The starting design was a 91-residue, three-helix minibinder that lay with its first and third helices against a phasin protein from Desulfobotulus.

Target sequence: MEPKIIAKQILDFQKTLLNNFYTTHAAVQDQGEKITRQILDPLPQVPQQTKDLVHNWITTVRQGQEKVKKFQDESLNRMERFIQETPQN

Starting design: SSEEESFEKGEAIVEKMIEILEKVKKELEEEGGSEELIEMLDILLSMARQLLRLYREKEKSGDKYGEIFPEIPVFNEYMNEFIEELLEEAE

Predicted starting complex, target first:
Amino acid sequence: MEPKIIAKQILDFQKTLLNNFYTTHAAVQDQGEKITRQILDPLPQVPQQTKDLVHNWITTVRQGQEKVKKFQDESLNRMERFIQETPQN
Amino acid sequence: SSEEESFEKGEAIVEKMIEILEKVKKELEEEGGSEELIEMLDILLSMARQLLRLYREKEKSGDKYGEIFPEIPVFNEYMNEFIEELLEEAE
């Protein structure tokens, strides 16, 4: 068994799967913002406090996701370096 | 559209990861590999098969964009631990 080659293959799939996850998450967030601006915000029967809570939640989730993405990207870069620096005969 | 086609199915990615993990497990069992590595692989395979079921259920419903699987980051963290142990034992 070639552990370093296997580790690199797994890491490549991890990166692709994580990118798929973030792309999906971003698309859901973009749609939620669109619905909020086009449908929720114009509704006069919805209290402004409720609209403000939704906008704040959307912003909080987006900012949190950006931090998680950065951390995960840095983690996988560190794993890639670890694999490359591992001796293999 | 191009965005939908460039969003390749996470299902296919998870299927390939399962194939690789199953092959690695078989090789470790044949070589008399660490019971710890094999146990980690069993956990990872269970998680990957759960992810595969989730992707397949969303495909049937047609809601590709309505699902975020929080299991993916956790799966990747466990995978990192497996890779570290695999390489450490191979030294």
């Amino acid at each position: 068994m070639e552990p370093k080659i296997i580790a690199k293959q797994i890491l490549d799939f991890q990166k692709t799967l994580l990118n798929n996850f973030y792309t999906t998450h971003a698309a859901v967030q973009d749609q939620g913002e669109k619905i909020t601006r086009q449908i929720l915000d114009p509704l006069p029967q919805v209290p402004q406090q409720t609209k403000d809570l939704v906008h704040n939640w959307i912003t909080t989730v987006r900012q949190g996701q950006e931090k998680v993405k950065k951390f995960q990207d840095e983690s996988l870069n560190r794993m890639e370096r670890f694999i490359q620096e591992t001796p293999q005969n | 559209s191009s965005e939908e086609e460039s969003f390749e199915k996470g299902e296919a990615i998870v299927e390939k990861m399962i194939e690789i993990l199953e092959k690695v497990k078989k090789e470790l069992e044949e070589e008399g590999g660490s019971e710890e590595l094999i146990e980690m692989l069993d956990i990872l395979l269970s998680m990957a098969r759960q992810l595969l079921r989730l992707y397949r259920e969303k495909e049937k419903s047609g809601d590709k964009y309505g699902e975020i699987f929080p299991e993916i980051p956790v799966f990747n963290e466990y995978m990192n631990e497996f890779i570290e142990e695999l390489l450490e034992e191979a030294e």

Binder helix 1 followed the target's N-terminal helix from M1 to T24, covering I6, F13 and L17. Binder helix 3 ran from the target's F21 and V28, past Q14, to a hydrophobic patch formed by the target's P3, A7, I10, M79, F82 and I83. All structures and binding outcomes were predicted by computer, and none was measured. Each variant was built on and compared with the best design so far, termed the template.

## Variant 1

L28->A shortened a binder leucine that rested on target M1, and E84->T replaced a glutamate lying against target M79 and F82. Introducing the pair gave a large decline in predicted binding, with no reliable pose. Both new side chains were shorter and may have failed to reach their partners.

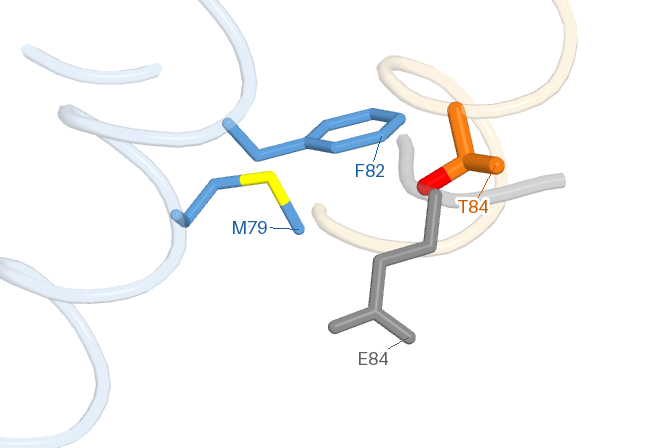
E84->T beside target M79 and F82, with the old side chain gray, the new one orange and target residues blue, as in the other close-ups. Dashes in these pictures mark polar contacts in a single prediction; the text goes by what most predictions agree on, which may be fewer bonds.

## Variant 2

L21->W enlarged a helix 1 residue that only grazed target I10. I68->Q put an amide where helix 3 met target F21, H25 and V28. The binder with both was predicted to fall far short of the template and could not be placed with confidence. Tryptophan may have crowded the helices, or glutamine may have suited the largely nonpolar patch poorly.

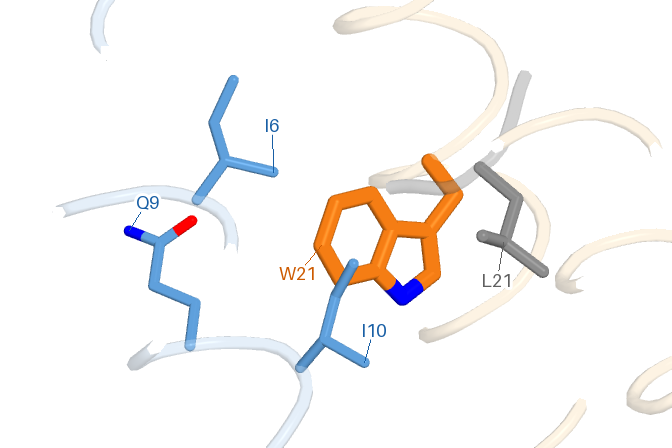
L21->W, overlaid on the template's pose, near target I6, Q9 and I10.

## Variant 3

K64->T and Y65->L altered neighbors in binder helix 3. The lysine had no persistent target contact, and the tyrosine brushed target V28. With these replacements, predicted binding went down sharply and no dependable pose emerged. Such marginal contacts did not explain the loss.

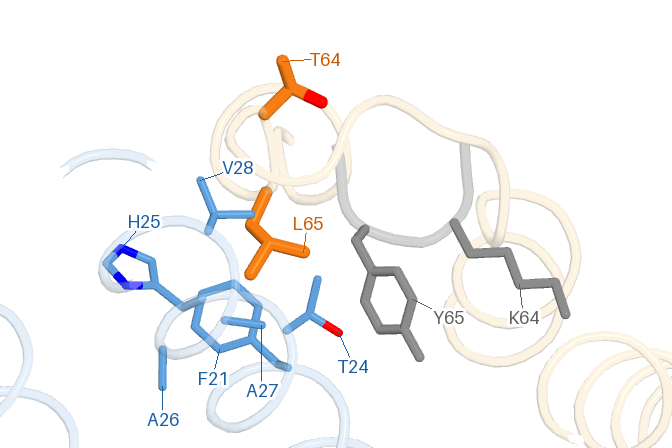
Y65->L and K64->T, overlaid on the template's pose, near target F21, T24, H25 and V28.

## Variant 4

E31->M removed a binder glutamate that hydrogen-bonded to the backbone of target M1. I83->Y replaced an isoleucine set among target I10, M79 and I83. The variant showed much poorer predicted binding, and its placement was uncertain. Methionine could not supply the same hydrogen bond, and tyrosine may have been too bulky for the aliphatic site.

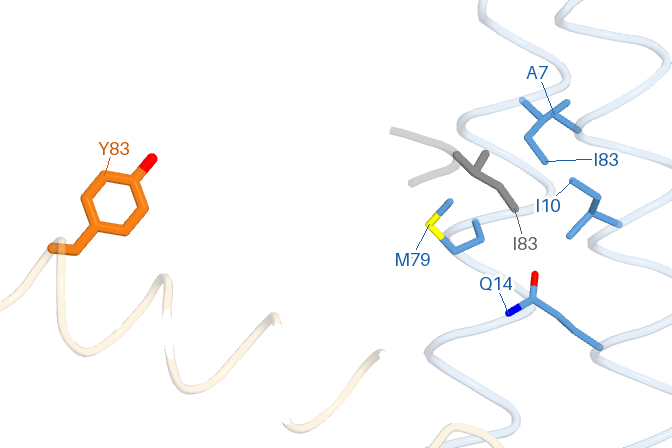
I83->Y, overlaid on the template's pose, among target A7, I10, Q14, M79 and I83.

## Variant 5

N80->K replaced a binder asparagine that hydrogen-bonded to target Q14 and leaned on target M79. L87->H replaced a leucine surrounded by target P3, A7, F82, I83 and T86. In the prediction, this looked like a large step backward, without a credible pose. Lysine may have been too long for the bond to Q14, and histidine too polar for the hydrophobic patch.

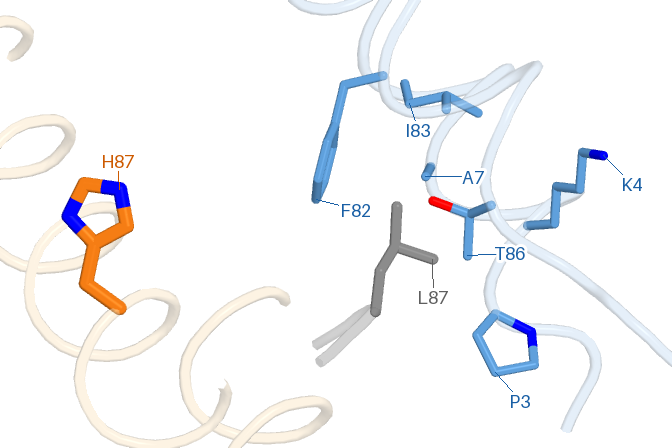
L87->H, overlaid on the template's pose, among target P3, K4, A7, F82, I83 and T86.

## Variant 6

V24->T added a hydroxyl to the binder residue facing target I6, and F69->H replaced a ring at the edge of target F21. When binding was modelled, the result was a gain over the template, and both replacements were carried forward.

Binder T24 kept the contact with I6, probably because threonine shares valine's branched shape, while H69 settled against F21. Binder E31, I83 and L87 gained contacts with target M1, A7 and K4, respectively, although binder I68 lost target H25. A small reseating may have helped, but neither replacement could be credited alone.

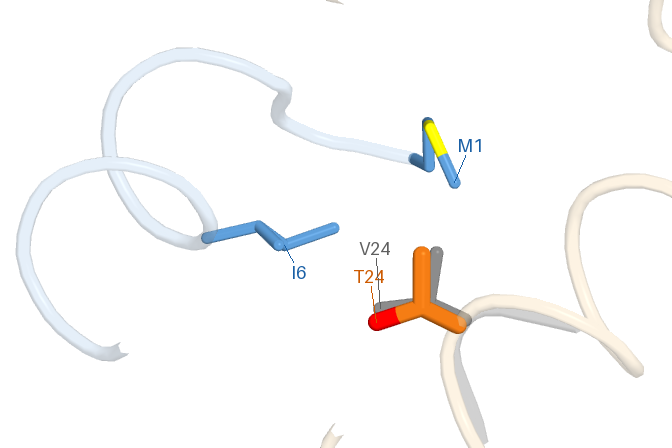
V24->T beside target M1 and I6.

## Variant 7

F7->A trimmed a binder ring that now only skimmed target T24, and H69->M changed the residue against target F21. N80->L replaced the asparagine that hydrogen-bonded to target Q14 and S75 and touched target M79. Introducing all three produced a steep decline in predicted binding.

Binder A7 had no lasting contact, M69 met target F21 and H25, and L80 lay against target S75, L76 and M79 without the hydrogen bonds. Binder E84 lost target M79 and F82, and binder L87 lost target T86. The added nonpolar contacts apparently did not offset these losses.

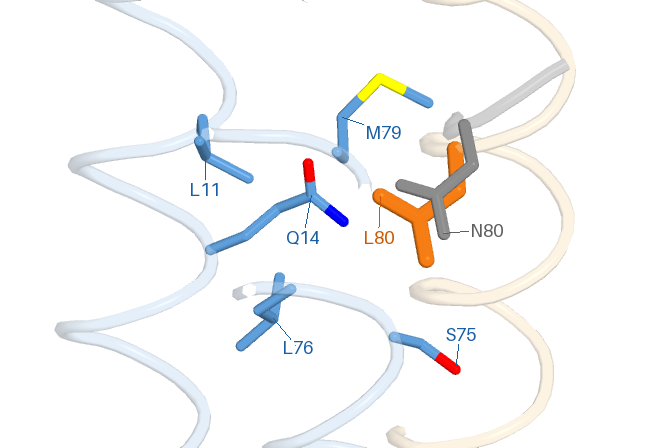
N80->L among target L11, Q14, S75, L76 and M79.

## Variant 8

Y65->L replaced a binder tyrosine that lightly touched target H25 and V28. E84->K reversed the charge beside target M79 and F82, and A90->F enlarged the residue on target P3. The binder with these replacements was predicted to outbind the template and took its place.

Binder F90 covered target M1 as well as P3, a plausible source of the gain. K84 kept both partners, suggesting that side-chain length mattered more there than charge, while L65 made no regular contact. Binder M17 and I72 gained target Q14 and L18, respectively, and binder I83 lost target A7. Y65->L was thus tolerated here, unlike in variant 3, where both its companion and its template differed.

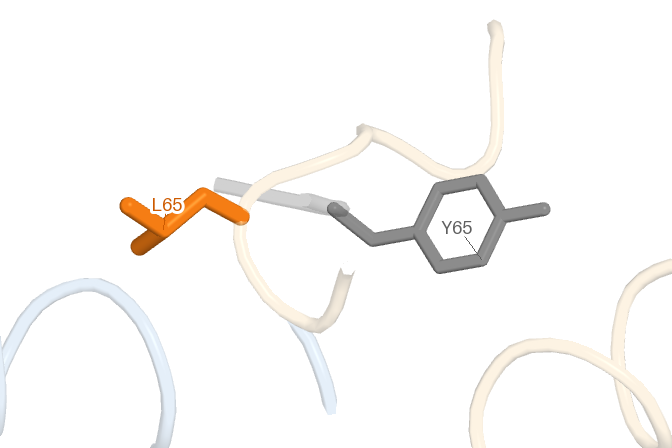
Y65->L, with the old binder overlaid on the new pose and no target residue close enough to be drawn.

## Variant 9

L28->Q made the binder's contact with target M1 polar. N80->L again replaced the asparagine bonded to target Q14 and adjoining target M79. For this pair, predicted binding dropped far below the template's, and no trustworthy pose was found. As in variant 7, leucine could not hydrogen-bond to Q14, though weaker packing on M1 may also have contributed.

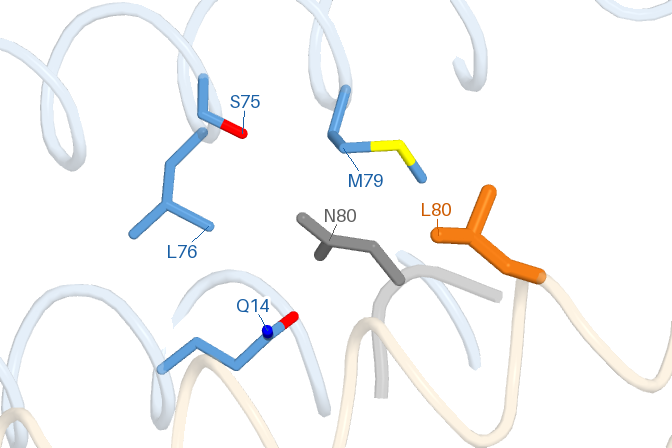
N80->L, overlaid on the template's pose, near target Q14, S75, L76 and M79.

## Variant 10

K16->G removed a binder side chain lying on target F13. H69->F restored the original phenylalanine where histidine now made only slight contact with target F21. The variant showed better predicted binding and became the template.

Binder F69 reached target F21, Q65 and V68, while G16 scarcely met F13. Binder M17 and Y55 gained target L17, and binder I20 gained target I10, whereas binder I72 lost target L18 and binder F75 lost target L17. The nonpolar ring may have bridged the two target helices better than histidine. Glycine usually destabilizes helices, and its own contribution was not isolated.

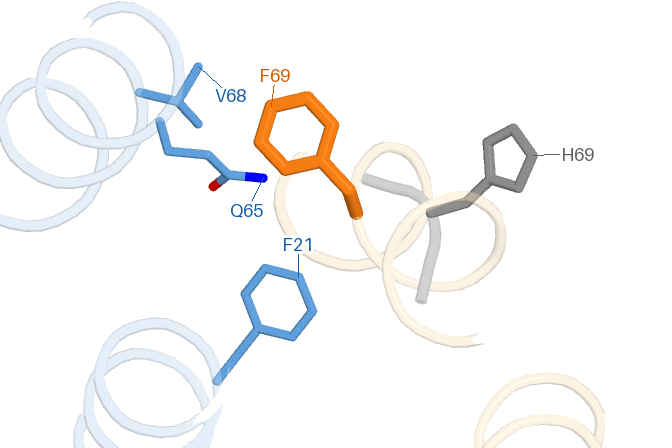
H69->F beside target F21, Q65 and V68.

## Variant 11

M79->N replaced the binder methionine lying on target I10 and Q14. N80->D put a charge on the residue that hydrogen-bonded to target Q14 and S75 and touched target M79. The modelled outcome looked like a major setback, with no convincing pose. Asparagine offered I10 little nonpolar surface, and aspartate, which cannot donate a side-chain hydrogen bond, may have been costly to bury.

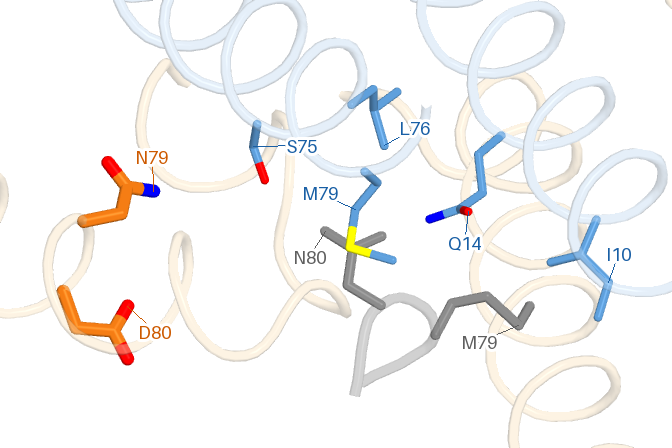
N80->D and M79->N, overlaid on the template's pose, near target I10, Q14, S75, L76 and M79.

## Variant 12

I20->L changed the branching of a binder residue against target Q9, I10 and F13. L86->Y enlarged one against target P3 and I6. Computed binding showed a large loss relative to the template.

Binder L20 retained only F13, while Y86 kept both partners. The pose shifted: binder S6 lost target N20 and T24, and binder I13 lost target T16, although binder F69 and I83 gained target H25 and L11, respectively. Isoleucine's shape may have helped hold helix 1 in register.

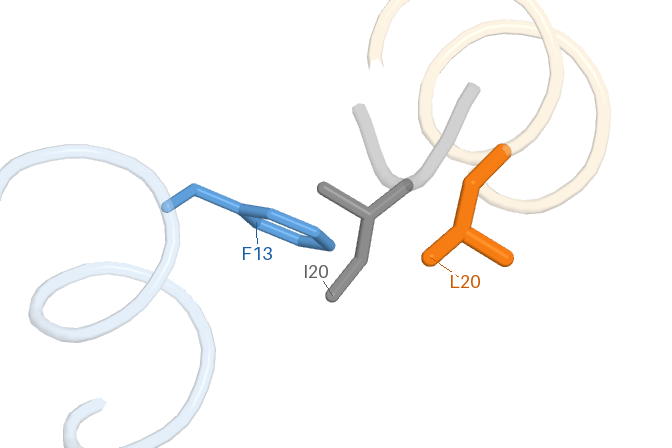
I20->L beside target F13, with the old binder overlaid on the new pose.

## Variant 13

P73->N replaced a binder proline touching target Q72, and L86->Y again altered the contact with target P3 and I6. Introducing both gave essentially no shift in predicted binding, and the template was retained.

Binder N73 only grazed target Y22, V68 and Q72, and Y86 kept its partners. Binder L65, F69 and E91 gained target T24, Y22 and P87, respectively, perhaps balancing the loss of target M1 by binder L28 and E31. This tolerance of Y86 pointed to I20->L as the likelier problem in variant 12.

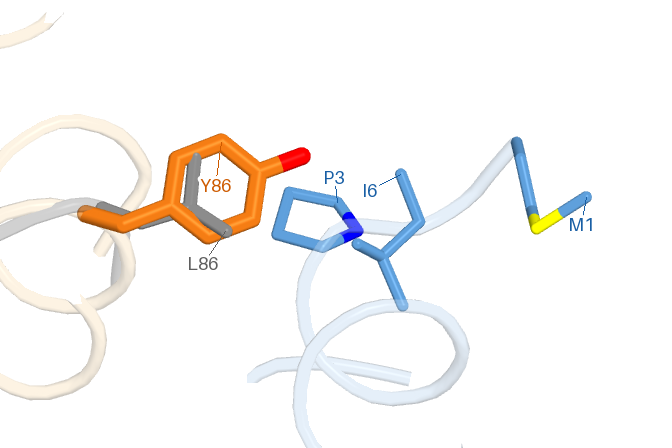
L86->Y beside target M1, P3 and I6.

## Variant 14

E3->I replaced a binder glutamate against target V28, and M40->L altered a helix 2 residue with no consistent target contact. N80->D again changed the hydrogen-bonding partner of target Q14 and S75. The binder with all three was predicted to underperform the template by a wide margin, and its pose was unresolved. Aspartate was again a suspect, though the other replacements could not be excluded.

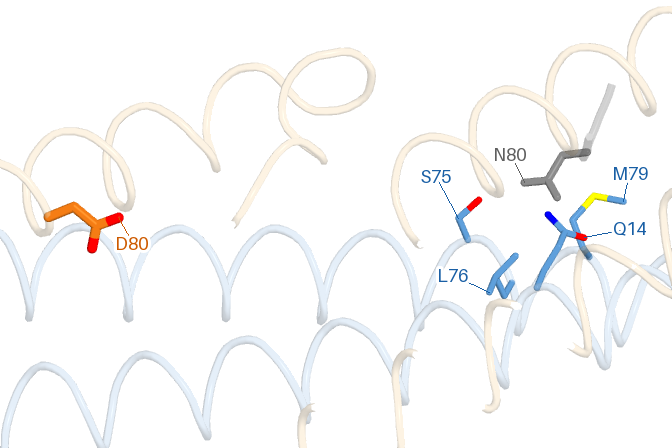
N80->D, overlaid on the template's pose, near target Q14, S75, L76 and M79.

## Variant 15

E3->I, at the binder's contact with target V28, was combined with M79->N, at its contact with target I10 and Q14. With this pair, predicted binding fell steeply and no reliable placement remained. Binder N80 was intact, so the cause may have been lost packing on I10 or a poor fit of isoleucine near the start of helix 1.

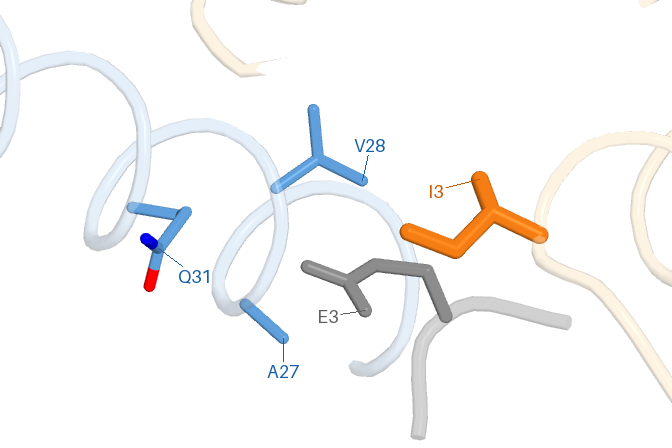
E3->I near target A27, V28 and Q31.

## Variant 16

N76->D replaced a binder asparagine that touched target Q14 and hydrogen-bonded to both it and target Q72. M79->L put a branched side chain against target I10 and Q14. The variant showed far poorer predicted binding and lacked a well-defined pose. Losing the amide's donor may have broken the glutamine network, or leucine may have lacked methionine's reach.

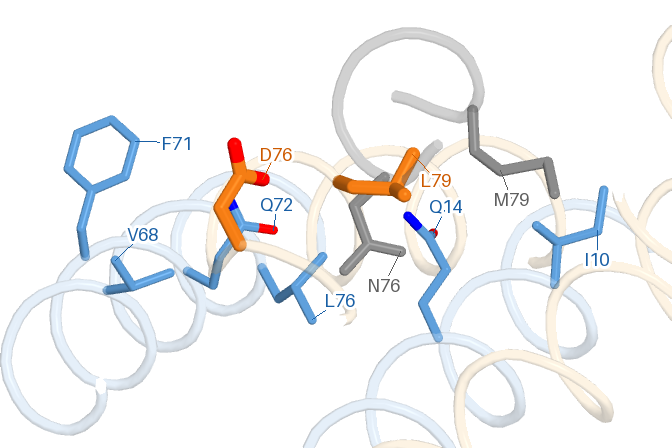
N76->D and M79->L, overlaid on the template's pose, near target I10, Q14, V68, F71, Q72 and L76.

## Variant 17

E3->I, facing target V28, was paired with N80->D, facing target Q14, S75 and M79. This looked like a large step backward in predicted binding, again without a dependable pose. M40->L was therefore not needed for the loss in variant 14. Every pairing of E3->I, M79->N and N80->D had fared badly, suggesting that at least two were harmful, although none was tested alone.

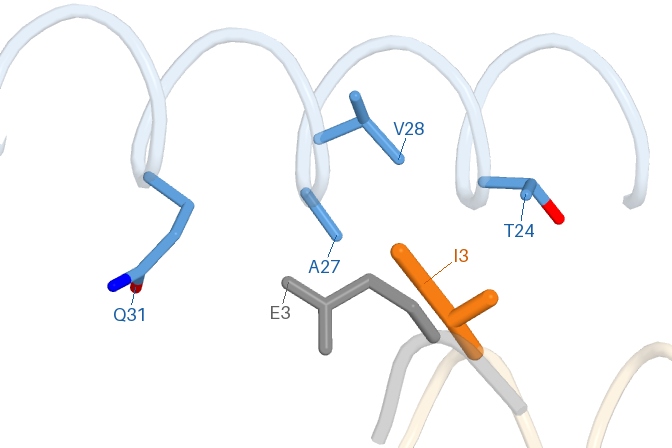
E3->I, overlaid on the template's pose, near target T24, A27, V28 and Q31.

## Overall best design and target preferences

The best design was variant 10: SSEEESFEKGEAIVEGMIEILEKTKKELEEEGGSEELIEMLDILLSMARQLLRLYREKEKSGDKLGEIFPEIPVFNEYMNEFIKELLEEFE

It carried K16->G, V24->T, Y65->L, E84->K and A90->F, with position 69 back at phenylalanine. Its interface was modelled with confidence, and its predicted binding was far better than that of the starting design.

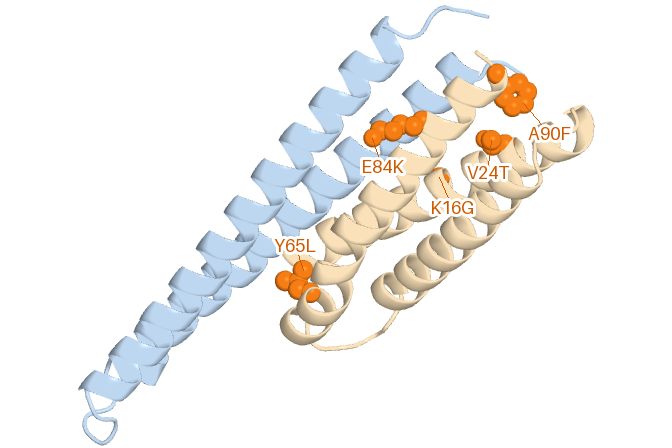
The whole final complex, with the target pale blue, the binder pale orange and side chains differing from the start shown as orange spheres.

The predictions favored a long nonpolar face with a polar center. Binder I13, V14, M17 and I20 covered the target's I10, F13 and L17, while binder L65, I68, F69 and I72 surrounded target F21. Binder M79, I83 and L87 supplied aliphatic packing against target A7, I10, M79 and I83. At the center, neutral amides at binder positions 76 and 80 suited the hydrogen bonds to target Q14, Q72 and S75. The target's N-terminal end was best covered by binder L28, E31 and an aromatic F90, and a long side chain of either charge served at binder position 84.

Because replacements were always combined, the cautions were inferences. The predictions disfavored variants with aspartate at binder position 76, with lysine, leucine or aspartate at 80, or with more polar residues at 28, 68, 79 and 87. They also argued against bulky rings at binder positions 21 and 83, and against giving up E3, E31 or the isoleucine shape at position 20.